The starting design was a 123-residue nanobody directed against an AraC effector-binding domain-containing protein. All structures and all gains or losses in binding described here were computed, and none was checked by experiment.

Target sequence: MIDTPTLVKTHRQPTAVIHLTIPRDQMQSVMGSAIHEVMGVVGAEGVVPQDALFAYHLRLEPGIFDFEVGVPVAELITPNGRVIPSHLPAAMVVRTVYHGHYDGLAEAWGQLDQWIADNGHEPVGDFWEVYQAGPETGDDTSKWRTELNRPIK

Starting nanobody: EVQLVESGGRLVRTGGSLRLSCAASGFTNDNYILGWFRQAPGKEREVVAAIRLATGIITHASFVKGRFTISRDNAKNTVYLQMNSLKPEDTAVYYCAAIDLGSGDNWFVRIYWGQGTQVTVSS

Predicted structure:
């Protein structure tokens, strides 16, 4: 289930990320190593994450994911291996928090997009998820929290 | 399971000093960053200073560098923020944070937040 959506004006946010363009079915096999690599660089260089891990999807395309996985940072980093400086966008976004297991994320996005349509807004092609609480909290998935951000025109 | 308890926030005059404390416990490994963030009314939460638990590497935000100093007492698992030359713009709620950088098969990064302690700097 999702909380009642709100409109939020975001500012351009520096990030430290790995950019991946992968077939959809490879997400599970590559995500862990990409996250580990980002966090290794962050830790080694004294970079302080400003917020939890995110995945920023640059576009919707059938059969593939094209996204940046990483953390927001206070200042742009120097590239280190696959870890590069990037940004989350300045945008008007419709924001909510999804409560539950990740298997429900597709439905949660559908509910958010329906709310956007019902309230007379038009979404842009990009979007991002912030993983505020997940498996590290334990097996009670009712405690898992994923922030959903959908830019609108 | 990570527990963070801040203390030391209070009203101080411009130019004064204040020391914040954070008792931190419940770490399952040493792959954490411990740090201080602040949030002023109507502003986003921002990093002030941090220390990496495993290495002792210290980072200060560029704006507060030179006035604020982070330190850690390893024996007490306590992190401190010494704030000197305080200005009215330093007025904020200060949060202790623990950033789990992940380990093993856990691919999620989580930030644990304290309850916050209010610092008010008056003229």
């Amino acid at each position: 289930m999702i909380d009642t959506p709100t409109l939020v004006k975001t500012h351009r946010q520096p990030t430290a990320v790995i950019h991946l363009t992968i077939p959809r079915d490879q997400m599970q096999s590559v995500m862990g190593s990409a996250i580990h690599e980002v966090m290794g660089v962050v830790g080694a260089e004294g970079v302080v994450p400003q917020d939890a891990l995110f995945a920023y999807h640059l576009r919707l395309e059938p059969g593939i994911f094209d996204f940046e996985v990483g953390v927001p940072v206070a200042e742009l980093i120097t590239p280190n291996g696959r870890v590069i400086p990037s940004h989350l966008p300045a945008a008007m976004v419709v924001r909510t928090v999804y409560h539950g297991h990740y298997d429900g994320l597709a439905e949660a996005w559908g509910q958010l997009d329906q709310w956007i349509a019902d309230n007379g807004h038009e979404p842009v092609g990009d979007f991002w998820e912030v993983y505020q609480a997940g498996p590290e909290t334990g097996d009670d998935t009712s405690k898992w929290r994923t922030e959903l951000n959908r830019p609108i025109k | 399971e990570v527990q963070l308890v801040e203390s030391g926030g209070r009203l101080v005059r411009t130019g004064g000093s204040l020391r914040l404390s954070c008792a931190a416990s419940g770490f399952t490994n040493d792959n954490y960053i411990l740090g201080w963030f602040r949030q002023a009314p109507g502003k986003e939460r921002e990093v002030v200073a941090a220390i990496r638990l495993a290495t002792g590497i210290i980072t200060h935000a560029s704006f507060v560098k030179g006035r604020f100093t982070i330190s850690r007492d390893n024996a007490k698992n306590t992190v401190y923020l010494q704030m000197n030359s305080l200005k009215p713009e330093d007025t904020a709620v200060y949060y202790c944070a623990a950033i789990d950088l992940g380990s093993g098969d856990n691919w999620f990064v989580r930030i644990y937040w304290g309850q916050g302690t209010q610092v008010t700097v008056s003229s």

Residues are numbered sequentially along each chain, not by an antibody scheme. The nanobody sat over a target loop running from Gly46 to Leu53. Its framework residues Phe37 and Val47, with Ala50 and Thr59 of CDR2, gathered around the target's Val48, while its Arg52 and Thr59 hydrogen-bonded to the target backbone at Gly43 and Gly46, respectively.

CDR3 covered the neighbouring surface. Its Leu101, Trp107 and Val109 lay against a hydrophobic patch of target residues Met31, Ile35, Met39 and Leu53. Its Phe108 met the target's Tyr102, Tyr131 and Pro135, and its Arg110 reached the target's Glu136.

## Design 1: positions 57 and 108

Mutating isoleucine 57 to tyrosine and phenylalanine 108 to tyrosine made computed binding go up. In CDR2, Ile57 had only grazed the target's Ala44 and Gly46, whereas Tyr57 rested on Gly46. In CDR3, the ring at 108 traded the target's Tyr102, Tyr131 and Pro135 for Glu136, a polar neighbour that may suit the added hydroxyl. Neither mutation could be credited alone, and both were carried forward.

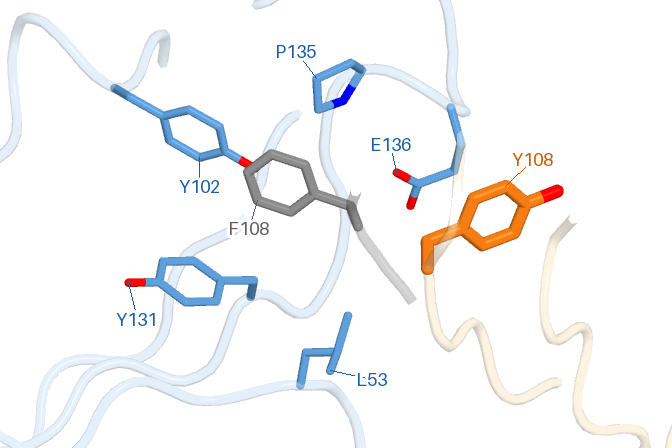
Phenylalanine 108 to tyrosine, with the old side chain in gray, the new one in orange, and target residues Leu53, Tyr102, Tyr131, Pro135 and Glu136 in blue. The close-ups each come from a single predicted structure, whose polar contacts are dashed; a bond that most other predictions lack is treated as absent in the text.

## Design 2: positions 109 and 110

With valine 109 to proline and arginine 110 to glutamate, the design came out far behind in the prediction. Val109 had nestled among the target's Met39, Pro49, Ala52 and Leu53, while Arg110 skimmed its Gln132, Glu136 and Thr137. The variant could not be placed reliably. Proline may have distorted CDR3, and glutamate may have been repelled by the target's Glu136.

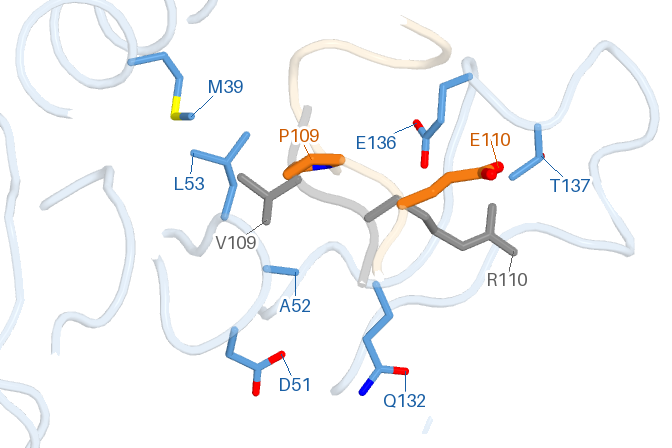
Valine 109 to proline and arginine 110 to glutamate, overlaid on the earlier pose near target Met39, Ala52, Leu53 and Glu136.

## Design 3: positions 57 and 104

The modelled interface improved with tyrosine 57 to serine and glycine 104 to asparagine. Tyr57 had leaned on the target's Gly46, and Gly104 in CDR3 had brushed its His36, but neither new residue held a lasting contact. The binder's Phe37 also left the target's Gln50. These contacts did not explain the gain. This became the best design so far.

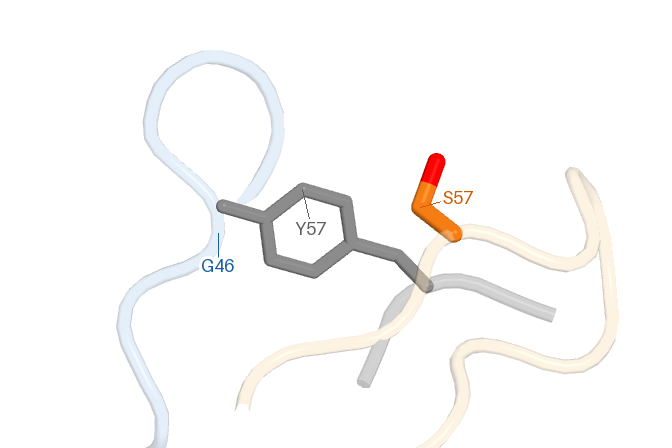
Tyrosine 57 to serine, beside target Gly46.

## Design 4: position 108

Changing tyrosine 108 to methionine sent computed binding sharply down. Tyr108 had lain against the target's Glu136, and without it no dependable binding arrangement emerged. A flexible thioether chain apparently could not stand in for the rigid, hydroxyl-tipped ring.

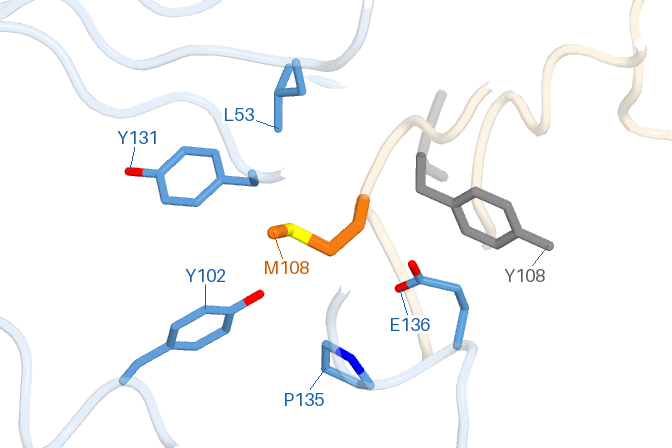
Tyrosine 108 to methionine, with target Leu53, Tyr102, Tyr131, Pro135 and Glu136.

## Design 5: position 52

The mutation of arginine 52 to asparagine came out ahead in the prediction. Both side chains made only glancing contact from CDR2 with the target's Val42 and Gly43, so a small neutral amide may simply have fitted better beside that helix. The binder's Val109 picked up the target's Asp51, and its Ile111 moved from Asp51 to Gln50. Asn52 joined Ser57, Asn104 and Tyr108 in the best design so far.

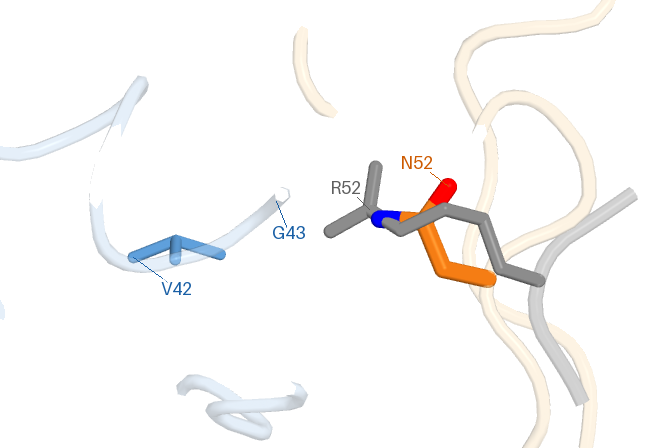
Arginine 52 to asparagine, next to target Val42 and Gly43.

## Design 6: positions 107 and 111

After tryptophan 107 to arginine and isoleucine 111 to glutamate, the modelled interface deteriorated severely. Trp107 had covered Ile35, His36 and Met39 on the target helix and hydrogen-bonded to His36, while Ile111 had rested on the target's Gln50. The variant had no trustworthy placement. Putting charges at two largely nonpolar CDR3 positions was a plausible cause, though their shares were unknown.

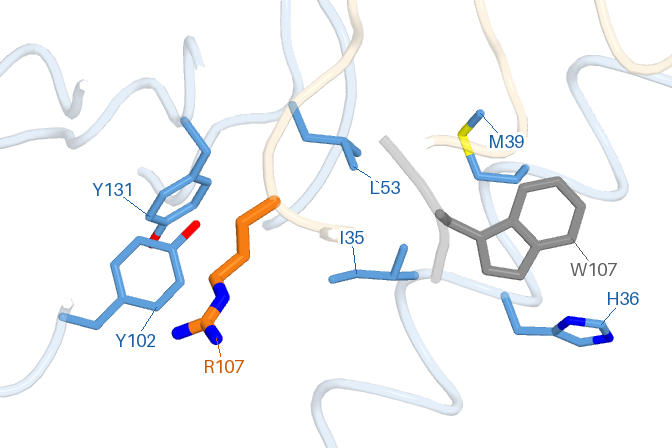
Tryptophan 107 to arginine, overlaid on the earlier pose near target Ile35, His36 and Met39.

## Design 7: position 109

Computed binding fell steeply on mutating valine 109 to lysine. Valine had fitted against the target's Met39, Pro49, Asp51 and Ala52, but lysine scarcely reached its Ile35 and Leu53. The nanobody shifted, breaking hydrogen bonds from its framework Ser62 to the target's Glu75 and from its Trp107 to the target's His36. Despite the nearby aspartate, this mostly nonpolar site seemed unsuited to a long, charged chain.

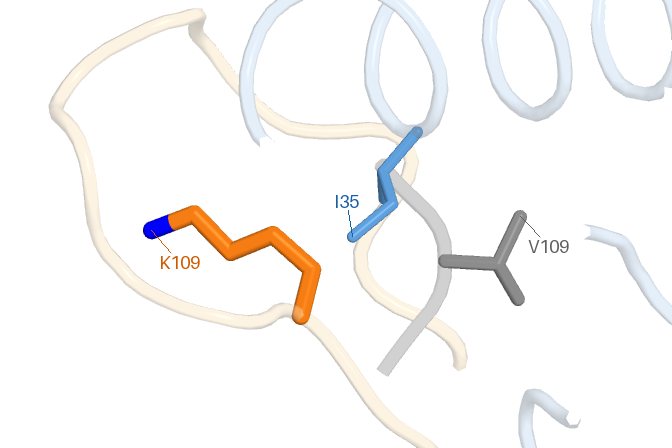
Valine 109 to lysine near target Ile35, with the old binder overlaid on the new pose.

## Design 8: positions 106 and 108

Pairing asparagine 106 to tyrosine with tyrosine 108 to tryptophan left the design far behind in the prediction. Tyr106 pressed on the target's Pro135, which Asn106 had only skirted. Trp108 kept the contact with the target's Glu136, added a hydrogen bond to it and also reached Pro135. However, the nanobody moved and lost its hydrogen bonds to the target's Glu75 and His36, suggesting that the bulkier rings gained local contact at the expense of overall fit.

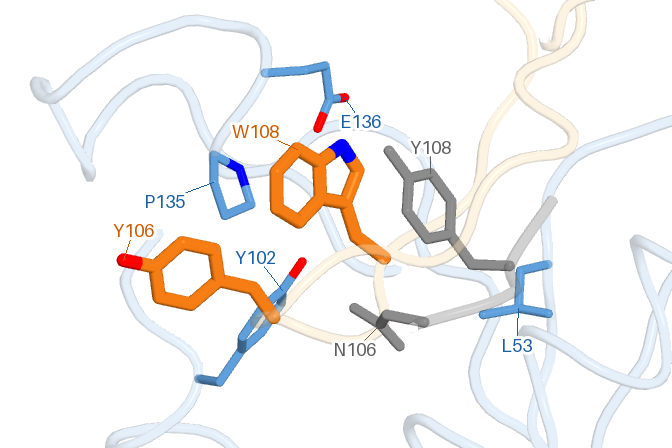
Tyrosine 108 to tryptophan and asparagine 106 to tyrosine near target Pro135 and Glu136, with the old binder overlaid on the new pose.

## Design 9: position 110

The single mutation of arginine 110 to serine made the modelled interface much worse. Arginine had lightly touched the target's Thr137, and serine was just as tenuous against its Glu136. The pose changed, and the hydrogen bonds to the target's Glu75 and His36 disappeared. The faint direct contacts did not account for so large an effect, but arginine may have supplied a longer-range attraction to the acidic Glu136.

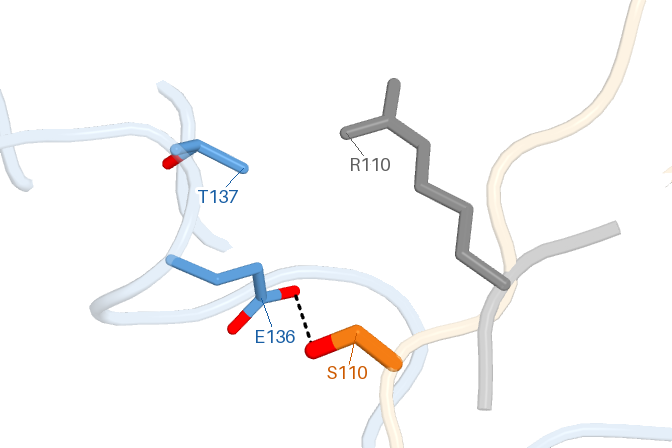
Arginine 110 to serine, beside target Glu136 and Thr137.

## Design 10: position 107

Mutating tryptophan 107 to leucine left computed binding about level. Leucine stayed against the target's His36 and Met39, giving up Ile35 and the hydrogen bond to His36. Hydrophobic cover of this helix therefore seemed to matter more than the indole's hydrogen bond. The best design so far kept Trp107.

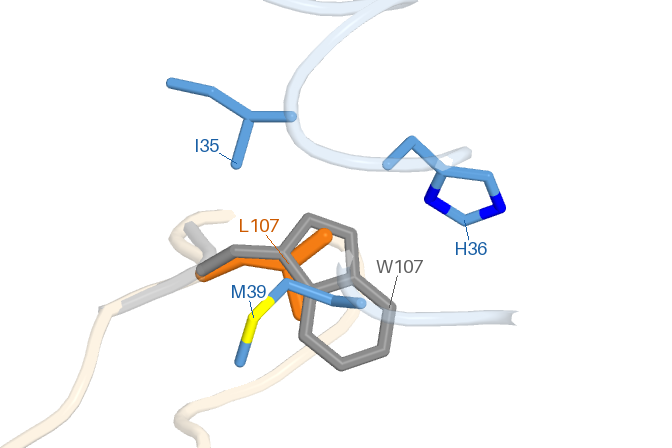
Tryptophan 107 to leucine, with target Ile35, His36 and Met39.

## Design 11: positions 108 and 109

Tyrosine 108 to histidine, together with valine 109 to leucine, drove computed binding far down. His108 retained the contact with the target's Glu136 and hydrogen-bonded to it and to the target backbone at Tyr131 and Gln132. Leu109 held the target's Met39 and Pro49 but exchanged Asp51 and Ala52 for Leu53, and the binder's Leu101 came off Met39. The new polar bonds may not have repaid the disturbed packing, although neither mutation was tested alone.

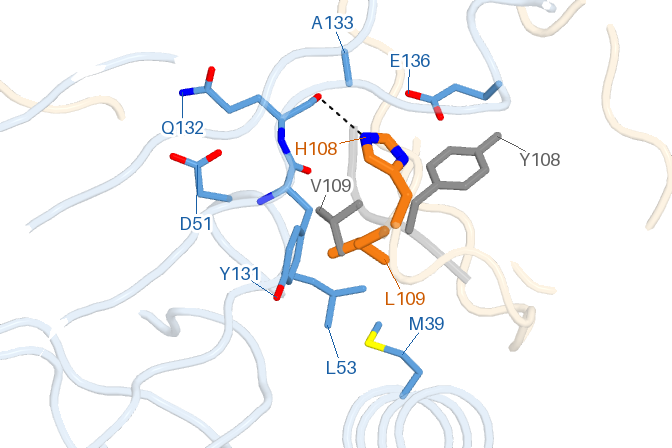
Valine 109 to leucine and tyrosine 108 to histidine, among target Met39, Leu53, Tyr131, Gln132 and Glu136.

## Design 12: positions 55 and 108

A design carrying threonine 55 to serine and tyrosine 108 to valine trailed by a wide margin in the prediction. Thr55 in CDR2 had sat against the target's Gly43 and hydrogen-bonded to its backbone. Serine made no stable contact, perhaps because threonine's methyl group had helped hold the hydroxyl in place. Val108 touched the target's Pro135 as well as Glu136, but the nanobody settled differently. Either mutation could have been responsible.

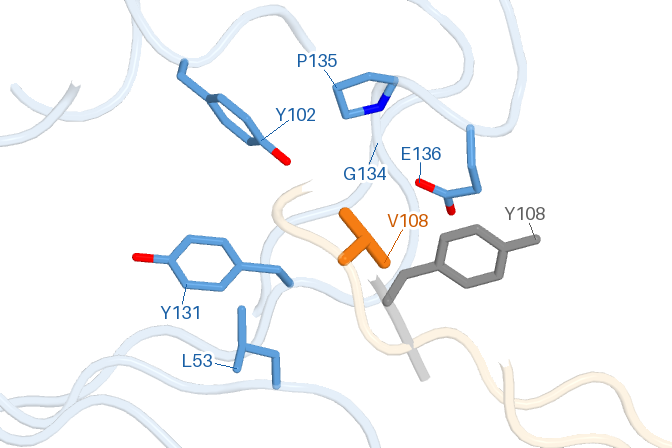
Tyrosine 108 to valine, with target Tyr102, Tyr131, Pro135 and Glu136.

## Design 13: position 52

The modelled interface deteriorated greatly with asparagine 52 to aspartate. Asn52 had been in marginal contact with the target's Val42 and Gly43, yet the variant yielded no credible pose. The two side chains are nearly the same shape, which pointed to charge. A carboxylate may be unwelcome beside the backbone carbonyls near the end of the target helix.

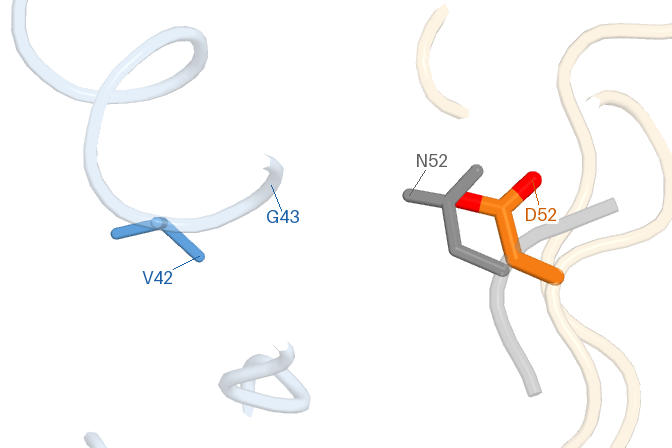
Asparagine 52 to aspartate, next to target Val42 and Gly43.

## Design 14: positions 57 and 101

With serine 57 to methionine and leucine 101 to tryptophan, the design came out roughly even in the prediction. Met57 lay on the target's Gly46, which serine had only brushed. In CDR3, Trp101 kept leucine's contact with the target's Met39 but not Val42. The hydrogen bonds to the target's Glu75 and His36 were lost, possibly offset by new packing of the binder's Phe37 and Ile99 along target residues Val48 to Gln50. Neither mutation was kept.

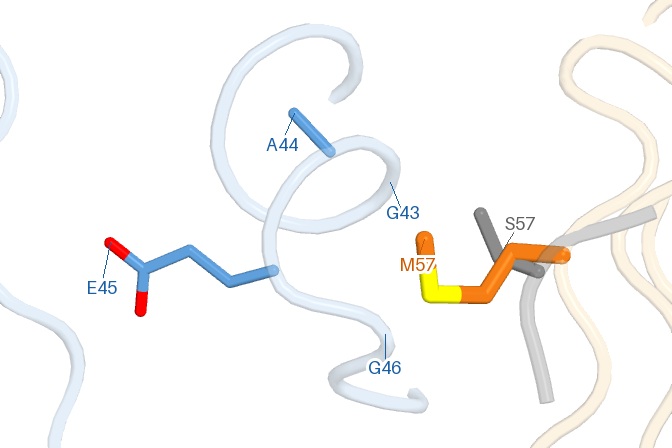
Serine 57 to methionine, beside target Gly43, Ala44, Glu45 and Gly46.

## Design 15: positions 104 and 108

Reverting asparagine 104 to glycine and tyrosine 108 to phenylalanine brought computed binding down a long way. Position 104 lost its faint touch on the target's His36. Phe108 contacted the target's Tyr102 and Pro135 in addition to Glu136, and the nanobody shifted. The result was consistent with a role for the tyrosine hydroxyl, but glycine could also have loosened CDR3.

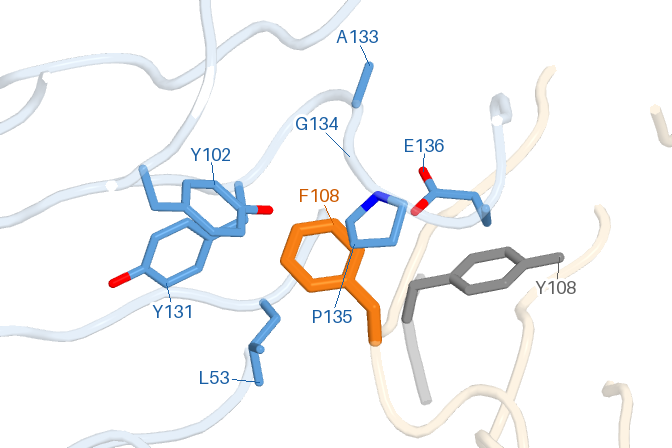
Tyrosine 108 to phenylalanine, among target Tyr102, Tyr131, Pro135 and Glu136.

## Design 16: positions 55 and 108

Combining threonine 55 to serine with tyrosine 108 to arginine caused a large deterioration in the modelled interface. Ser55 again let go of the target's Gly43. Arg108 stayed against the target's Glu136, but the pose moved and the binder's Leu101 left the target's Met39. An opposite charge beside Glu136 was evidently not enough to carry this pair of mutations.

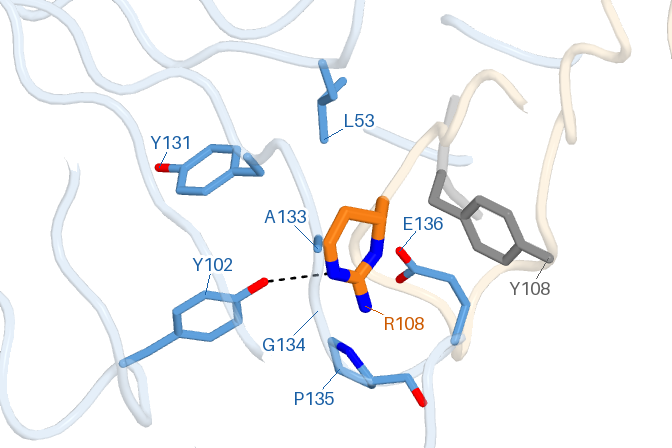
Tyrosine 108 to arginine, with target Tyr102, Tyr131, Pro135 and Glu136.

## Design 17: position 109

Mutating valine 109 to tryptophan put the design far behind in the prediction. Valine's contacts with the target's Met39, Pro49, Asp51 and Ala52 gave way to a slight touch on Leu53, and the nanobody was displaced. The indole was probably too large for the site, so hydrophobicity alone did not appear sufficient.

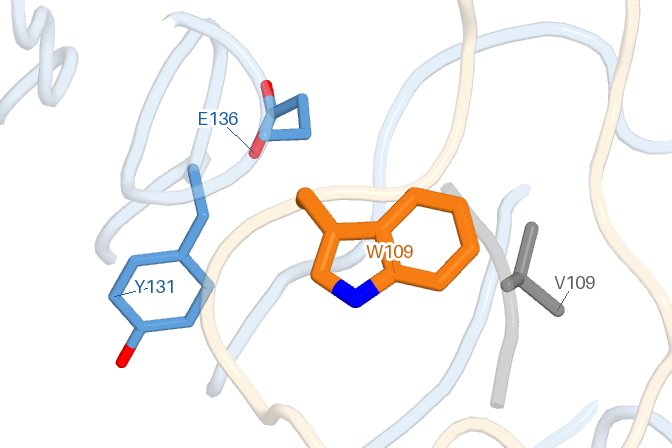
Valine 109 to tryptophan near target Tyr131 and Glu136, with the old binder overlaid on the new pose.

## Design 18: positions 109 and 111

Computed binding dropped heavily with valine 109 to tryptophan and isoleucine 111 to arginine. The two original residues had lined the target loop from Pro49 to Ala52, and the variant found no convincing position. Since Trp109 had been very costly by itself, little could be concluded about Arg111.

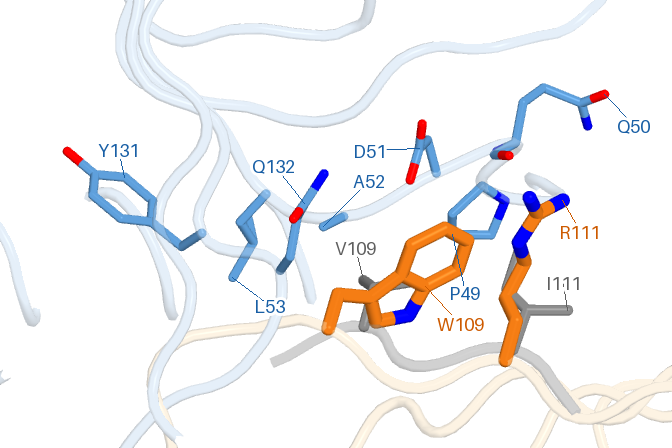
Valine 109 to tryptophan and isoleucine 111 to arginine, overlaid on the earlier pose near target Pro49, Gln50, Asp51, Ala52 and Leu53.

## The final design and what the target favors

Design 5 was the best overall and came out far ahead of the start in the prediction, with a confidently modelled interface. Its net mutations were arginine 52 to asparagine, isoleucine 57 to serine, glycine 104 to asparagine and phenylalanine 108 to tyrosine.

Final nanobody: EVQLVESGGRLVRTGGSLRLSCAASGFTNDNYILGWFRQAPGKEREVVAAINLATGSITHASFVKGRFTISRDNAKNTVYLQMNSLKPEDTAVYYCAAIDLGSNDNWYVRIYWGQGTQVTVSS

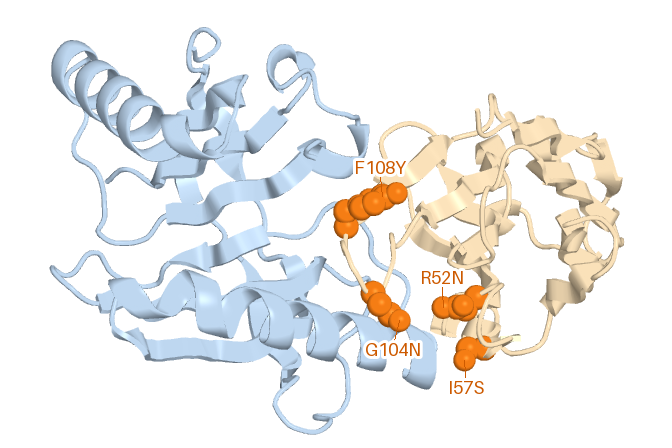
The whole final complex, with the target in pale blue, the binder in pale orange and the side chains that differ from the start as orange spheres.

The predictions favored a binder that surrounded the target's Val48 with Ile33, Val47, Ala50 and Thr59, and that used Thr55 and Thr59 to hydrogen-bond to the target backbone at Gly43 and Gly46. In CDR3, they favored a compact hydrophobic valine at 109 between the target's Met39 and the Pro49 loop, tyrosine at 108 against the target's Glu136, and arginine at 110. Binder positions 101 and 107 suited hydrophobic side chains over the target's Met39, with some latitude in size, and neutral asparagine did best at 52. Position 57 appeared more tolerant.

The predictions disfavored lysine or tryptophan at 109, aspartate at 52 and the loss of Arg110. Every design that replaced Tyr108 fell far behind, although only methionine was tried alone. Hydrogen bonds to the target's Glu75 and His36 often vanished in poorer designs, but design 14 lost them at no clear cost, so they seemed to mark the preferred pose without being essential. Extra contacts around the target's Pro135 and Glu136 did not raise predicted binding when packing or hydrogen bonds elsewhere gave way.